The target is the transcriptional regulator MraZ.

Target sequence: MFQGSHAITMDAKGRMAIPAKYRDTLADACEGRIVVTAHTQDRCLLVYPETEWAEILPKIEALPSFNKAALRAQRLLIGYATTLELDGNGRVLLPPTLRDYANFDKKLMLVGLGKKFELWSEEAWFASIADVDDGDELPQEMLTLSL

Starting minibinder sequence: MSERQRAFLNMFMGLLFSEEEMEEVFEKFKKMSFEEQREVINKGREKGLISEIIAKTGLKVIDKLERTGSRLALLTAVVFVLYIIAMARAQ

Predicted complex (target, then binder):
Amino acid sequence: MFQGSHAITMDAKGRMAIPAKYRDTLADACEGRIVVTAHTQDRCLLVYPETEWAEILPKIEALPSFNKAALRAQRLLIGYATTLELDGNGRVLLPPTLRDYANFDKKLMLVGLGKKFELWSEEAWFASIADVDDGDELPQEMLTLSL
Amino acid sequence: MSERQRAFLNMFMGLLFSEEEMEEVFEKFKKMSFEEQREVINKGREKGLISEIIAKTGLKVIDKLERTGSRLALLTAVVFVLYIIAMARAQ
């Protein structure tokens, strides 16, 4: 459903426009309501349609609470989770705490990942994809895709 | 360009470029010397299409490509070039 990378400029107040191609999909699926939260492994944000978040949240809550990694994941995913609504111009206002978590400045990259997005600072996104090791291989899922 | 390479580029840039455009850039980039590849990145910086930090990151990818010949480094470098082209079109 959501795919590809979109360069986005956030304004000084923390507002950003969702790409026009996704606005109708979000309006139809979730009335323009999204959940934005902290990614557990990278300093970027996760963006879900609210309806997708509702399916994921019980799974996060069911993680074993005595496991340190599970507890950390719950703190980040649930603790930072913020419901936002697209305004009439397709914009959302990102809370300062989420902007600080991801070290956002002005230029962002919205990355579609099927049923969700990642939201990165532009520079962090390119640093992340540039961090290649010798002999790195394409993900196994890409190896099995047939076009 | 192989099917796997096309899938990689399409994942990052497929909404901004057709597969034909991505293949054209990929094949042209492969034929460049490493100095020519670096010049594409440096010109993108000089024109203000990418930040200094993004340019330095792209140059490190080309350094790794030169050192290792890594297919992933090649594809990653092409993503930087496609991004520069996209930023130029947006102006």
């Amino acid at each position: 459903m959501f795919q590809g990378s979109h360069a986005i400029t956030m304004d000084a107040k923390g507002r950003m426009a969702i790409p026009a191609k996704y606005r109708d999909t979000l309006a139809d699926a979730c009335e323009g309501r999204i959940v934005v939260t902290a990614h557990t492994q990278d300093r970027c944000l996760l963006v879900y349609p609210e309806t997708e978040w509702a399916e994921i949240l019980p799974k996060i809550e069911a993680l074993p609470s005595f496991n340190k990694a599970a507890l950390r994941a719950q703190r980040l995913l649930i603790g930072y989770a913020t419901t936002l609504e697209l305004d009439g111009n397709g914009r959302v206002l990102l809370p300062p705490t989420l902007r600080d978590y991801a070290n956002f400045d002005k230029k962002l990259m919205l990355v579609g990942l099927g049923k969700k997005f990642e939201l990165w600072s532009e520079e962090a996104w390119f640093a992340s994809i540039a961090d290649v090791d010798d002999g790195d291989e394409l993900p196994q899922e890409m190896l099995t895709l047939s076009l | 360009m192989s099917e796997r390479q096309r899938a990689f580029l399409n994942m990052f840039m497929g909404l901004l470029f057709s597969e034909e455009e991505m293949e054209e850039v990929f094949e042209k980039f492969k034929k460049m010397s490493f100095e020519e590849q670096r010049e594409v990145i440096n010109k993108g910086r000089e024109k203000g299409l990418i930040s200094e930090i993004i340019a330095k990151t792209g140059l490190k990818v080309i350094d790794k490509l030169e050192r290792t010949g890594s297919r992933l480094a090649l594809l990653t470098a092409v993503v930087f070039v496609l991004y520069i082209i996209a930023m130029a079109r947006a102006q």

All structures and binding effects here are computed, not measured.

## Candidate 1: E3Y, I53V

Binder E3 grazes target L147, and binder I53 rests on target E123. What happens with E3Y and I53V?

Predicted binding is about the same, so the starting design remains the parent. Y3 lies against L147 and V53 still reaches E123, but the added contact brings no net gain.

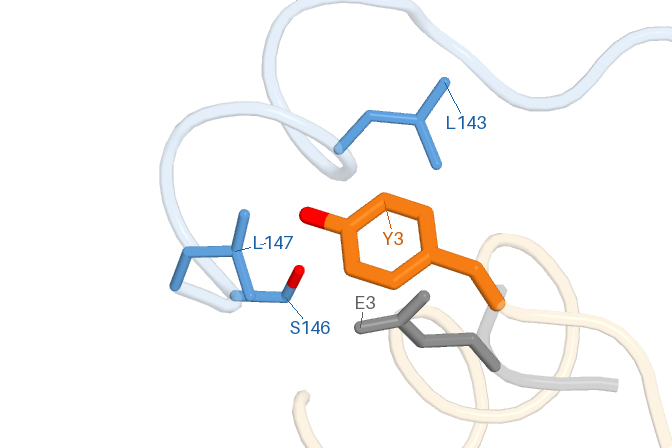
E3Y near target L143 and L147, with the old side chain gray, the new one orange and target residues blue. Here and below, any dashes link polar atoms that lie close in one sampled model; a bond that most other predictions lack is treated as absent in the text.

## Candidate 2: L15V, M87V

Binder L15 contacts target Q3, G4 and K21, while binder M87 brushes target A7. How do L15V and M87V fare?

The pair is roughly neutral in silico and is not kept. V15 retains Q3 and G4 but loses K21, and V87 has no lasting contact. The lost packing seems to matter little.

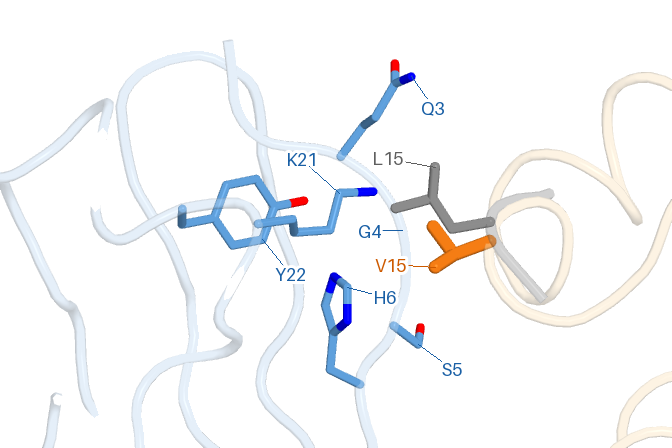
L15V beside target Q3, G4 and K21.

## Candidate 3: E3D, L15K

With binder E3 skimming target L147 and binder L15 against target Q3, G4 and K21, what do E3D and L15K do?

They are expected to hurt, and no reliable bound arrangement emerges. Repulsion between the new lysine and target K21 is plausible, though E3D may contribute.

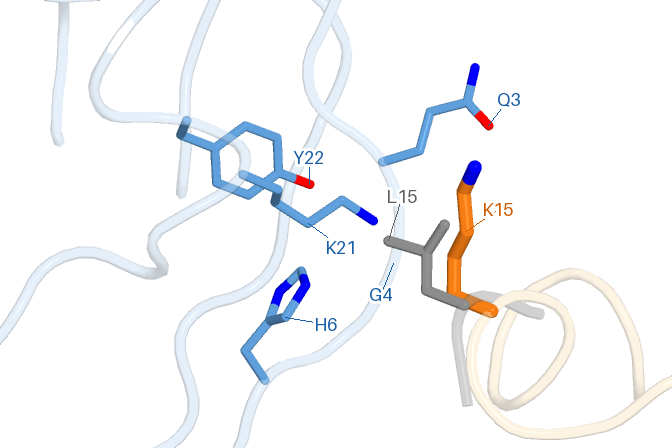
L15K beside target Q3, G4 and K21.

## Candidate 4: A7L, F8M, T57N

In binder helix 1, A7 grazes target M142 and L147, and F8 contacts target L138. In helix 4, T57 brushes target F126, A127 and A130. What follows from A7L, F8M and T57N?

This candidate outperforms the parent in silico and replaces it. M8 reaches both L138 and M142, N57 settles against A127 and A130, and L7 has no steady partner. Binder T76 gains target V132, while binder R4 loses target L138 and L143. A closer fit at 8 or 57 may be responsible, but no substitution is isolated.

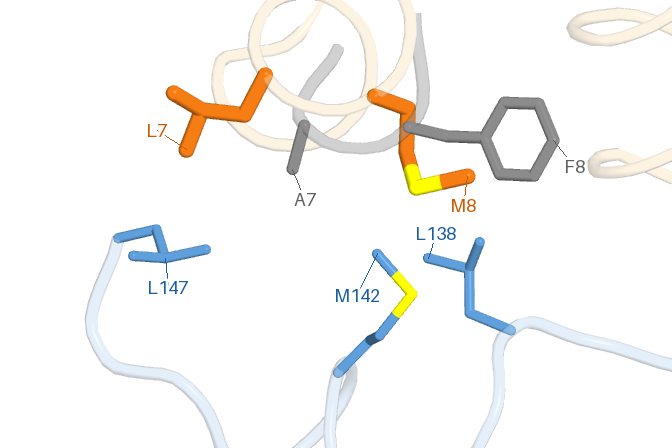
F8M and A7L with target L138, M142 and L147.

## Candidate 5: E3A, V61I, K64S

Binder E3 now has no stable contact, V61 sits on target A130, and K64 hydrogen-bonds to the backbone of target V132. How do E3A, V61I and K64S compare?

They underperform badly in silico, leaving no dependable model of the complex. Serine may be too short for lysine's hydrogen bond, or isoleucine may crowd A130.

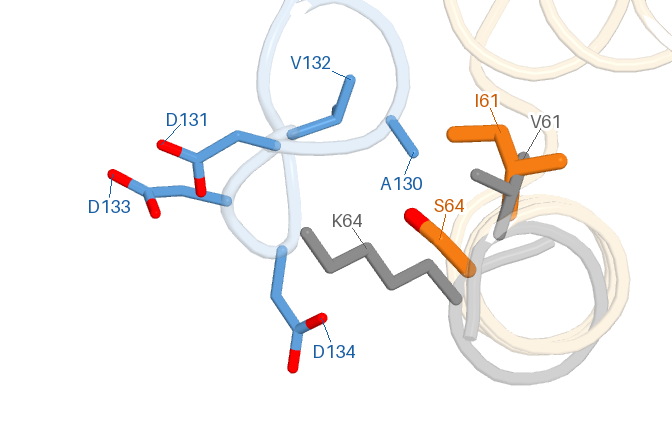
K64S and V61I near target A130, V132 and D134.

## Candidate 6: L16Y

Binder L16, in helix 1, lightly touches target S5. What does L16Y change?

It is expected to help and is carried forward. Y16 hydrogen-bonds to the backbone of target A7, which a leucine side chain cannot do. The binder also shifts, bringing its R4 onto target L138 and its K64 into a salt bridge with target D134. The benefit probably combines the new bond with this reseating.

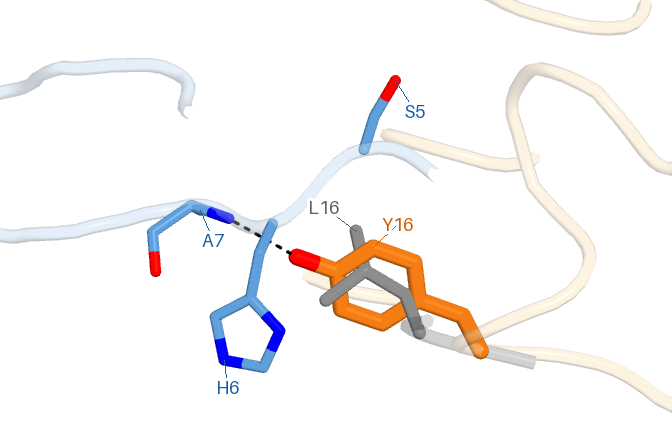
L16Y beside target S5, H6 and A7.

## Candidate 7: Y16N, K64H

Binder Y16 bonds to the backbone of target A7. Binder K64 lies against target V132, bonds to its backbone and pairs with target D134. What comes of Y16N and K64H?

Predicted binding falls sharply, and the binder cannot be placed with confidence. Both replacements are shorter and histidine is mostly uncharged, so polar links at either site may fail.

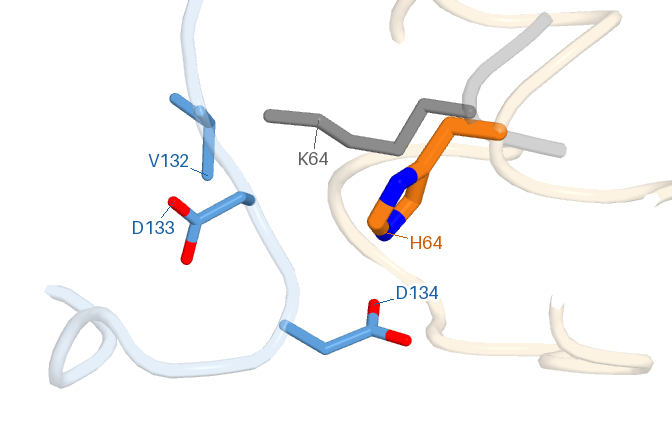
K64H near target V132, D133 and D134.

## Candidate 8: Y16K

Binder Y16 hydrogen-bonds to the target strand at A7. How does Y16K alone perform?

It underperforms the parent in silico. K16 finds no steady partner, the binder moves, and its L15 loses target G4 and K21. Lysine can donate hydrogen bonds, but tyrosine's rigid ring probably positions a polar group better.

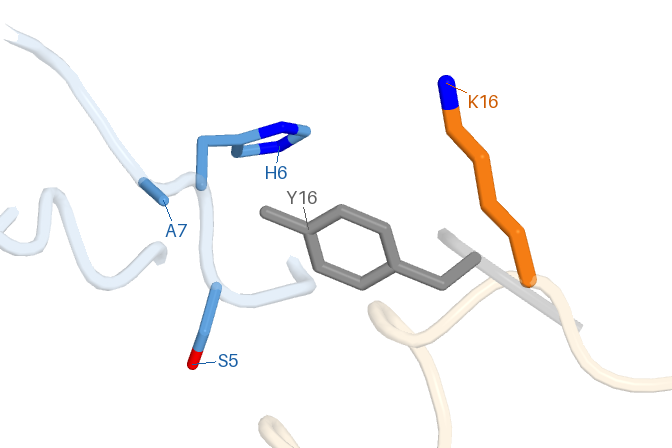
Y16K beside target S5, H6 and A7.

## Candidate 9: N57A

Binder N57 lies against A127 and A130 on a target helix. What is the effect of N57A?

The substitution is expected to hurt. A57 only skims target F126, A127 and A130, and the binder shifts, taking its R4 off target L138. Alanine appears too small to fill this space.

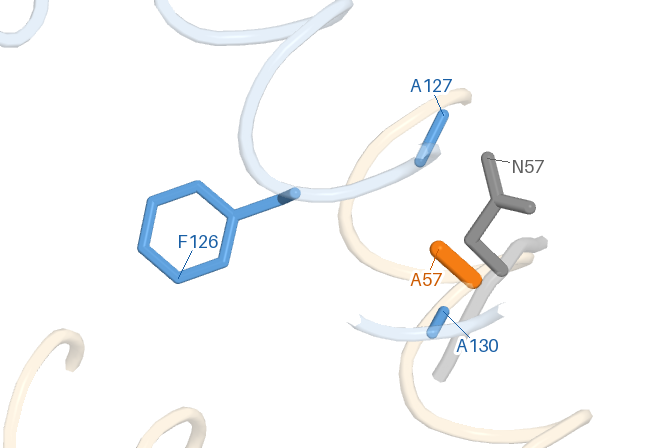
N57A facing target F126, A127 and A130.

## Candidate 10: R4F, F12Y, K64L

Binder R4 contacts target L138, F12 contacts target W125 and I129, and K64 engages target V132 and D134. Where do R4F, F12Y and K64L leave the design?

It underperforms in silico. F4 meets target M142, L145 and L147. Y12 keeps its packing and adds backbone hydrogen bonds with target S5, and binder M11 bonds to the backbone of target G4. L64 retains V132 but loses the hydrogen bond and salt bridge, a loss that may outweigh all those gains.

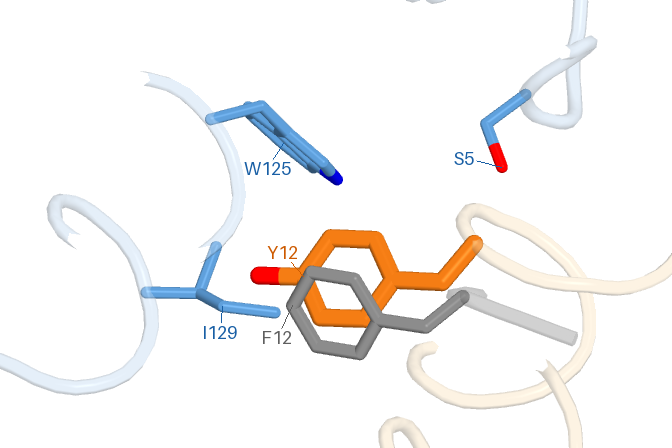
F12Y with target S5, W125 and I129.

## Candidate 11: F12G, F80M

Binder F12 covers target W125 and I129, and F80, in helix 5, covers target F126, I129 and A130. What results from F12G and F80M?

They are expected to hurt severely, and no trustworthy complex emerges. Removing both rings probably strips packing from this hydrophobic face, and glycine may also loosen helix 1.

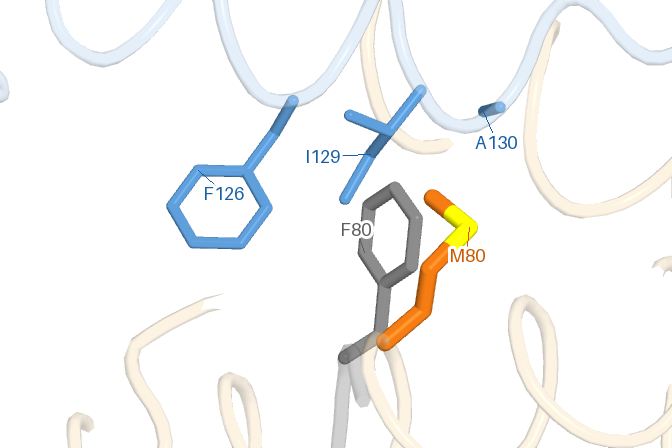
F80M facing target F126, I129 and A130.

## Candidate 12: Y83G

Binder Y83, in helix 5, nestles against target M109, E122 and F126 and hydrogen-bonds to E122. What does Y83G do?

In silico it falls far below the parent, with the binder's placement uncertain. Glycine offers neither ring nor hydroxyl and favors helices poorly, so both contacts and local structure may suffer.

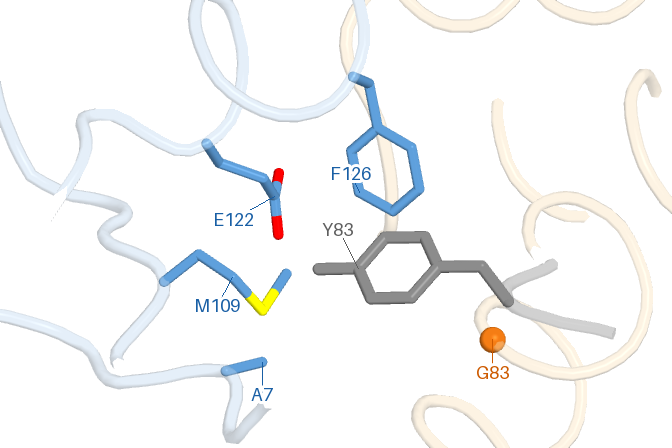
Y83G among target A7, M109, E122 and F126.

## Candidate 13: L7E

Binder L7 has no consistent target contact. Does L7E make a difference?

It underperforms by a wide margin in silico. E7 also lacks a steady partner, but the binder shifts: R4 loses target L138, F12 loses target I129, and Y16 loses its bond to target A7. Direct contacts do not explain this, though a charge may be unwelcome near the target's hydrophobic tail.

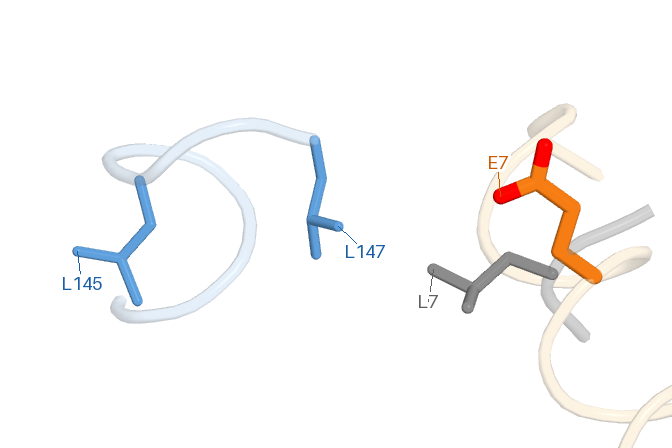
L7E near target L145 and L147.

## Candidate 14: R4F, M8W, S51H

Binder R4 and M8 both touch target L138, and binder loop residue S51 hydrogen-bonds to target E123. How do R4F, M8W and S51H fare?

A large loss of binding is predicted. F4 and W8 merely graze L138, and H51 has no lasting contact. The displaced binder also loses I53 and I54 packing against target E123, and the salt bridge from K64 to target D134. Added bulk may prevent proper seating, but no single substitution can be blamed.

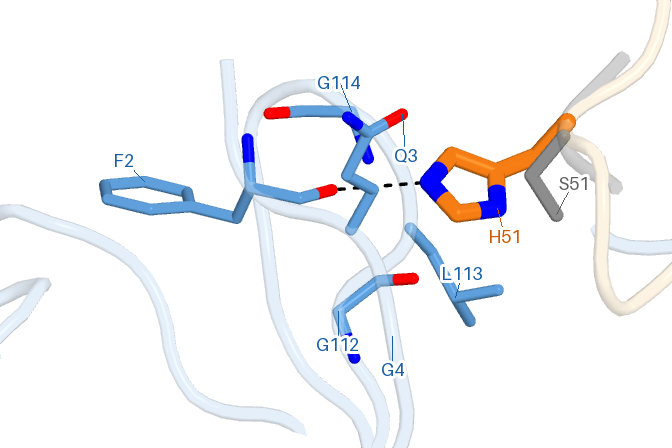
S51H, with the old binder laid onto the new pose, near target F2, Q3 and L113.

## Candidate 15: L15N, R71E

Binder L15 now contacts target G4, S5, H6 and K21, while R71, in helix 5, has no regular partner. What do L15N and R71E bring?

The candidate outperforms the parent in silico, and both substitutions are kept. N15 hydrogen-bonds to K21 and the backbones of target Q3 and S5 while still touching H6. E71 only brushes target L138. Binder Y83 and M87 gain target A7, and binder T76 loses target I129. An amide probably suits this polar site, although R71E may contribute.

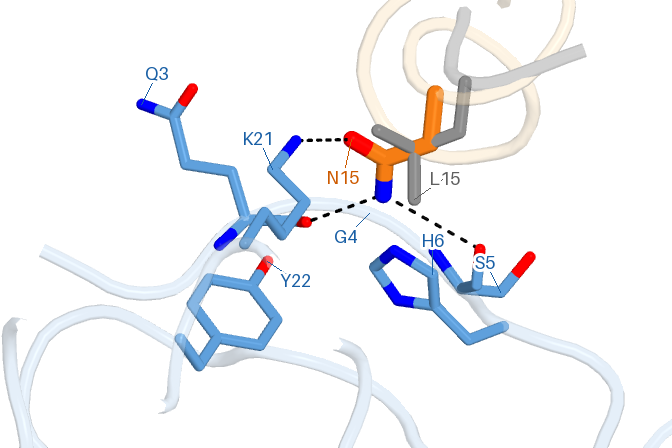
L15N among target Q3, S5, H6 and K21.

## Candidate 16: I53M

Binder I53, in helix 4, leans on target E123. What happens with I53M?

Predicted binding barely moves, so the parent stays. M53 keeps the contact, and binder N15 adds a hydrogen bond to target H6. Along with the earlier valine, this suggests that position 53 tolerates several hydrophobic shapes.

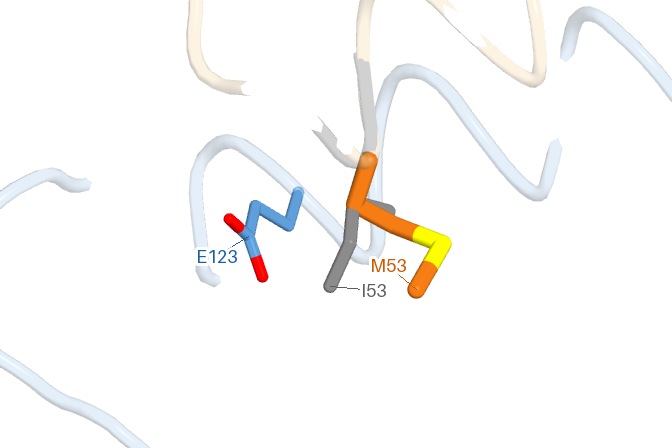
I53M beside target E123.

## Candidate 17: R4I, F12Y, F80L

Binder R4 touches target L143. Binder F12 contacts target W125 and I129, with a backbone hydrogen bond to target S5, and binder F80 covers target F126, I129 and A130. What follows from R4I, F12Y and F80L?

Together they are expected to hurt greatly, and no reliable complex is modelled. Y12 keeps its packing in candidate 10, so losing the F80 ring is a plausible cause, though an unproven one.

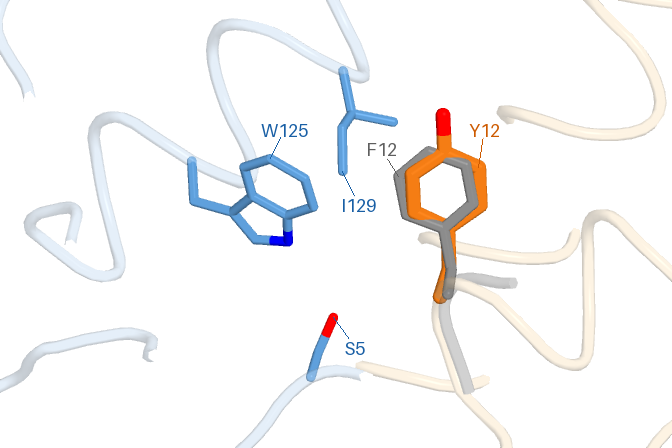
F12Y near target S5, W125 and I129.

## What the predictions favor

Candidate 15 is the best overall and far outperforms the start in silico. It carries A7L, F8M, L15N, Y16 from L16Y, T57N and R71E.

Final sequence: MSERQRLMLNMFMGNYFSEEEMEEVFEKFKKMSFEEQREVINKGREKGLISEIIAKNGLKVIDKLERTGSELALLTAVVFVLYIIAMARAQ

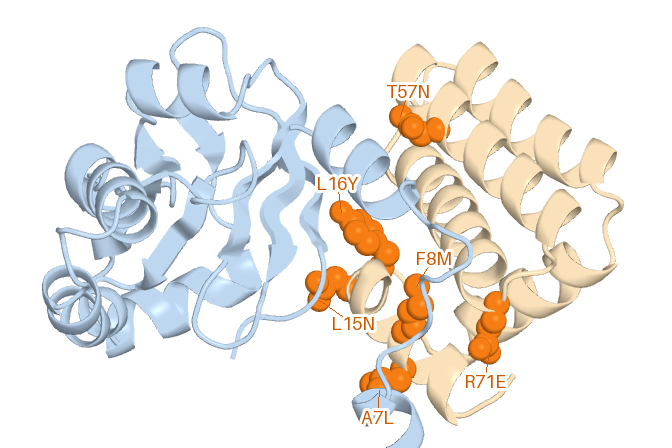
The final complex, with the target pale blue, the binder pale orange and side chains that differ from the start as orange spheres.

The predictions favor aromatic binder residues F12, F80 and Y83 over the target's hydrophobic W125, F126 and I129, though only Y83 is tested alone. Beside this core, binder N57 fits target A127 and A130 better than alanine does.

Around it, they favor well-placed polar groups. Binder N15 and Y16 bond to the target backbone at Q3, S5 and A7, binder S51 meets target E123, and the positively charged K64 and R67 engage the target loop at V132 and D134. Binder position 53 appears permissive.

The predictions argue against glutamate at binder position 7, lysine at 16 and glycine at 83. Combined substitutions also caution against lysine at 15, replacing K64, removing the rings at 12 and 80, and adding bulk at 8 and 51.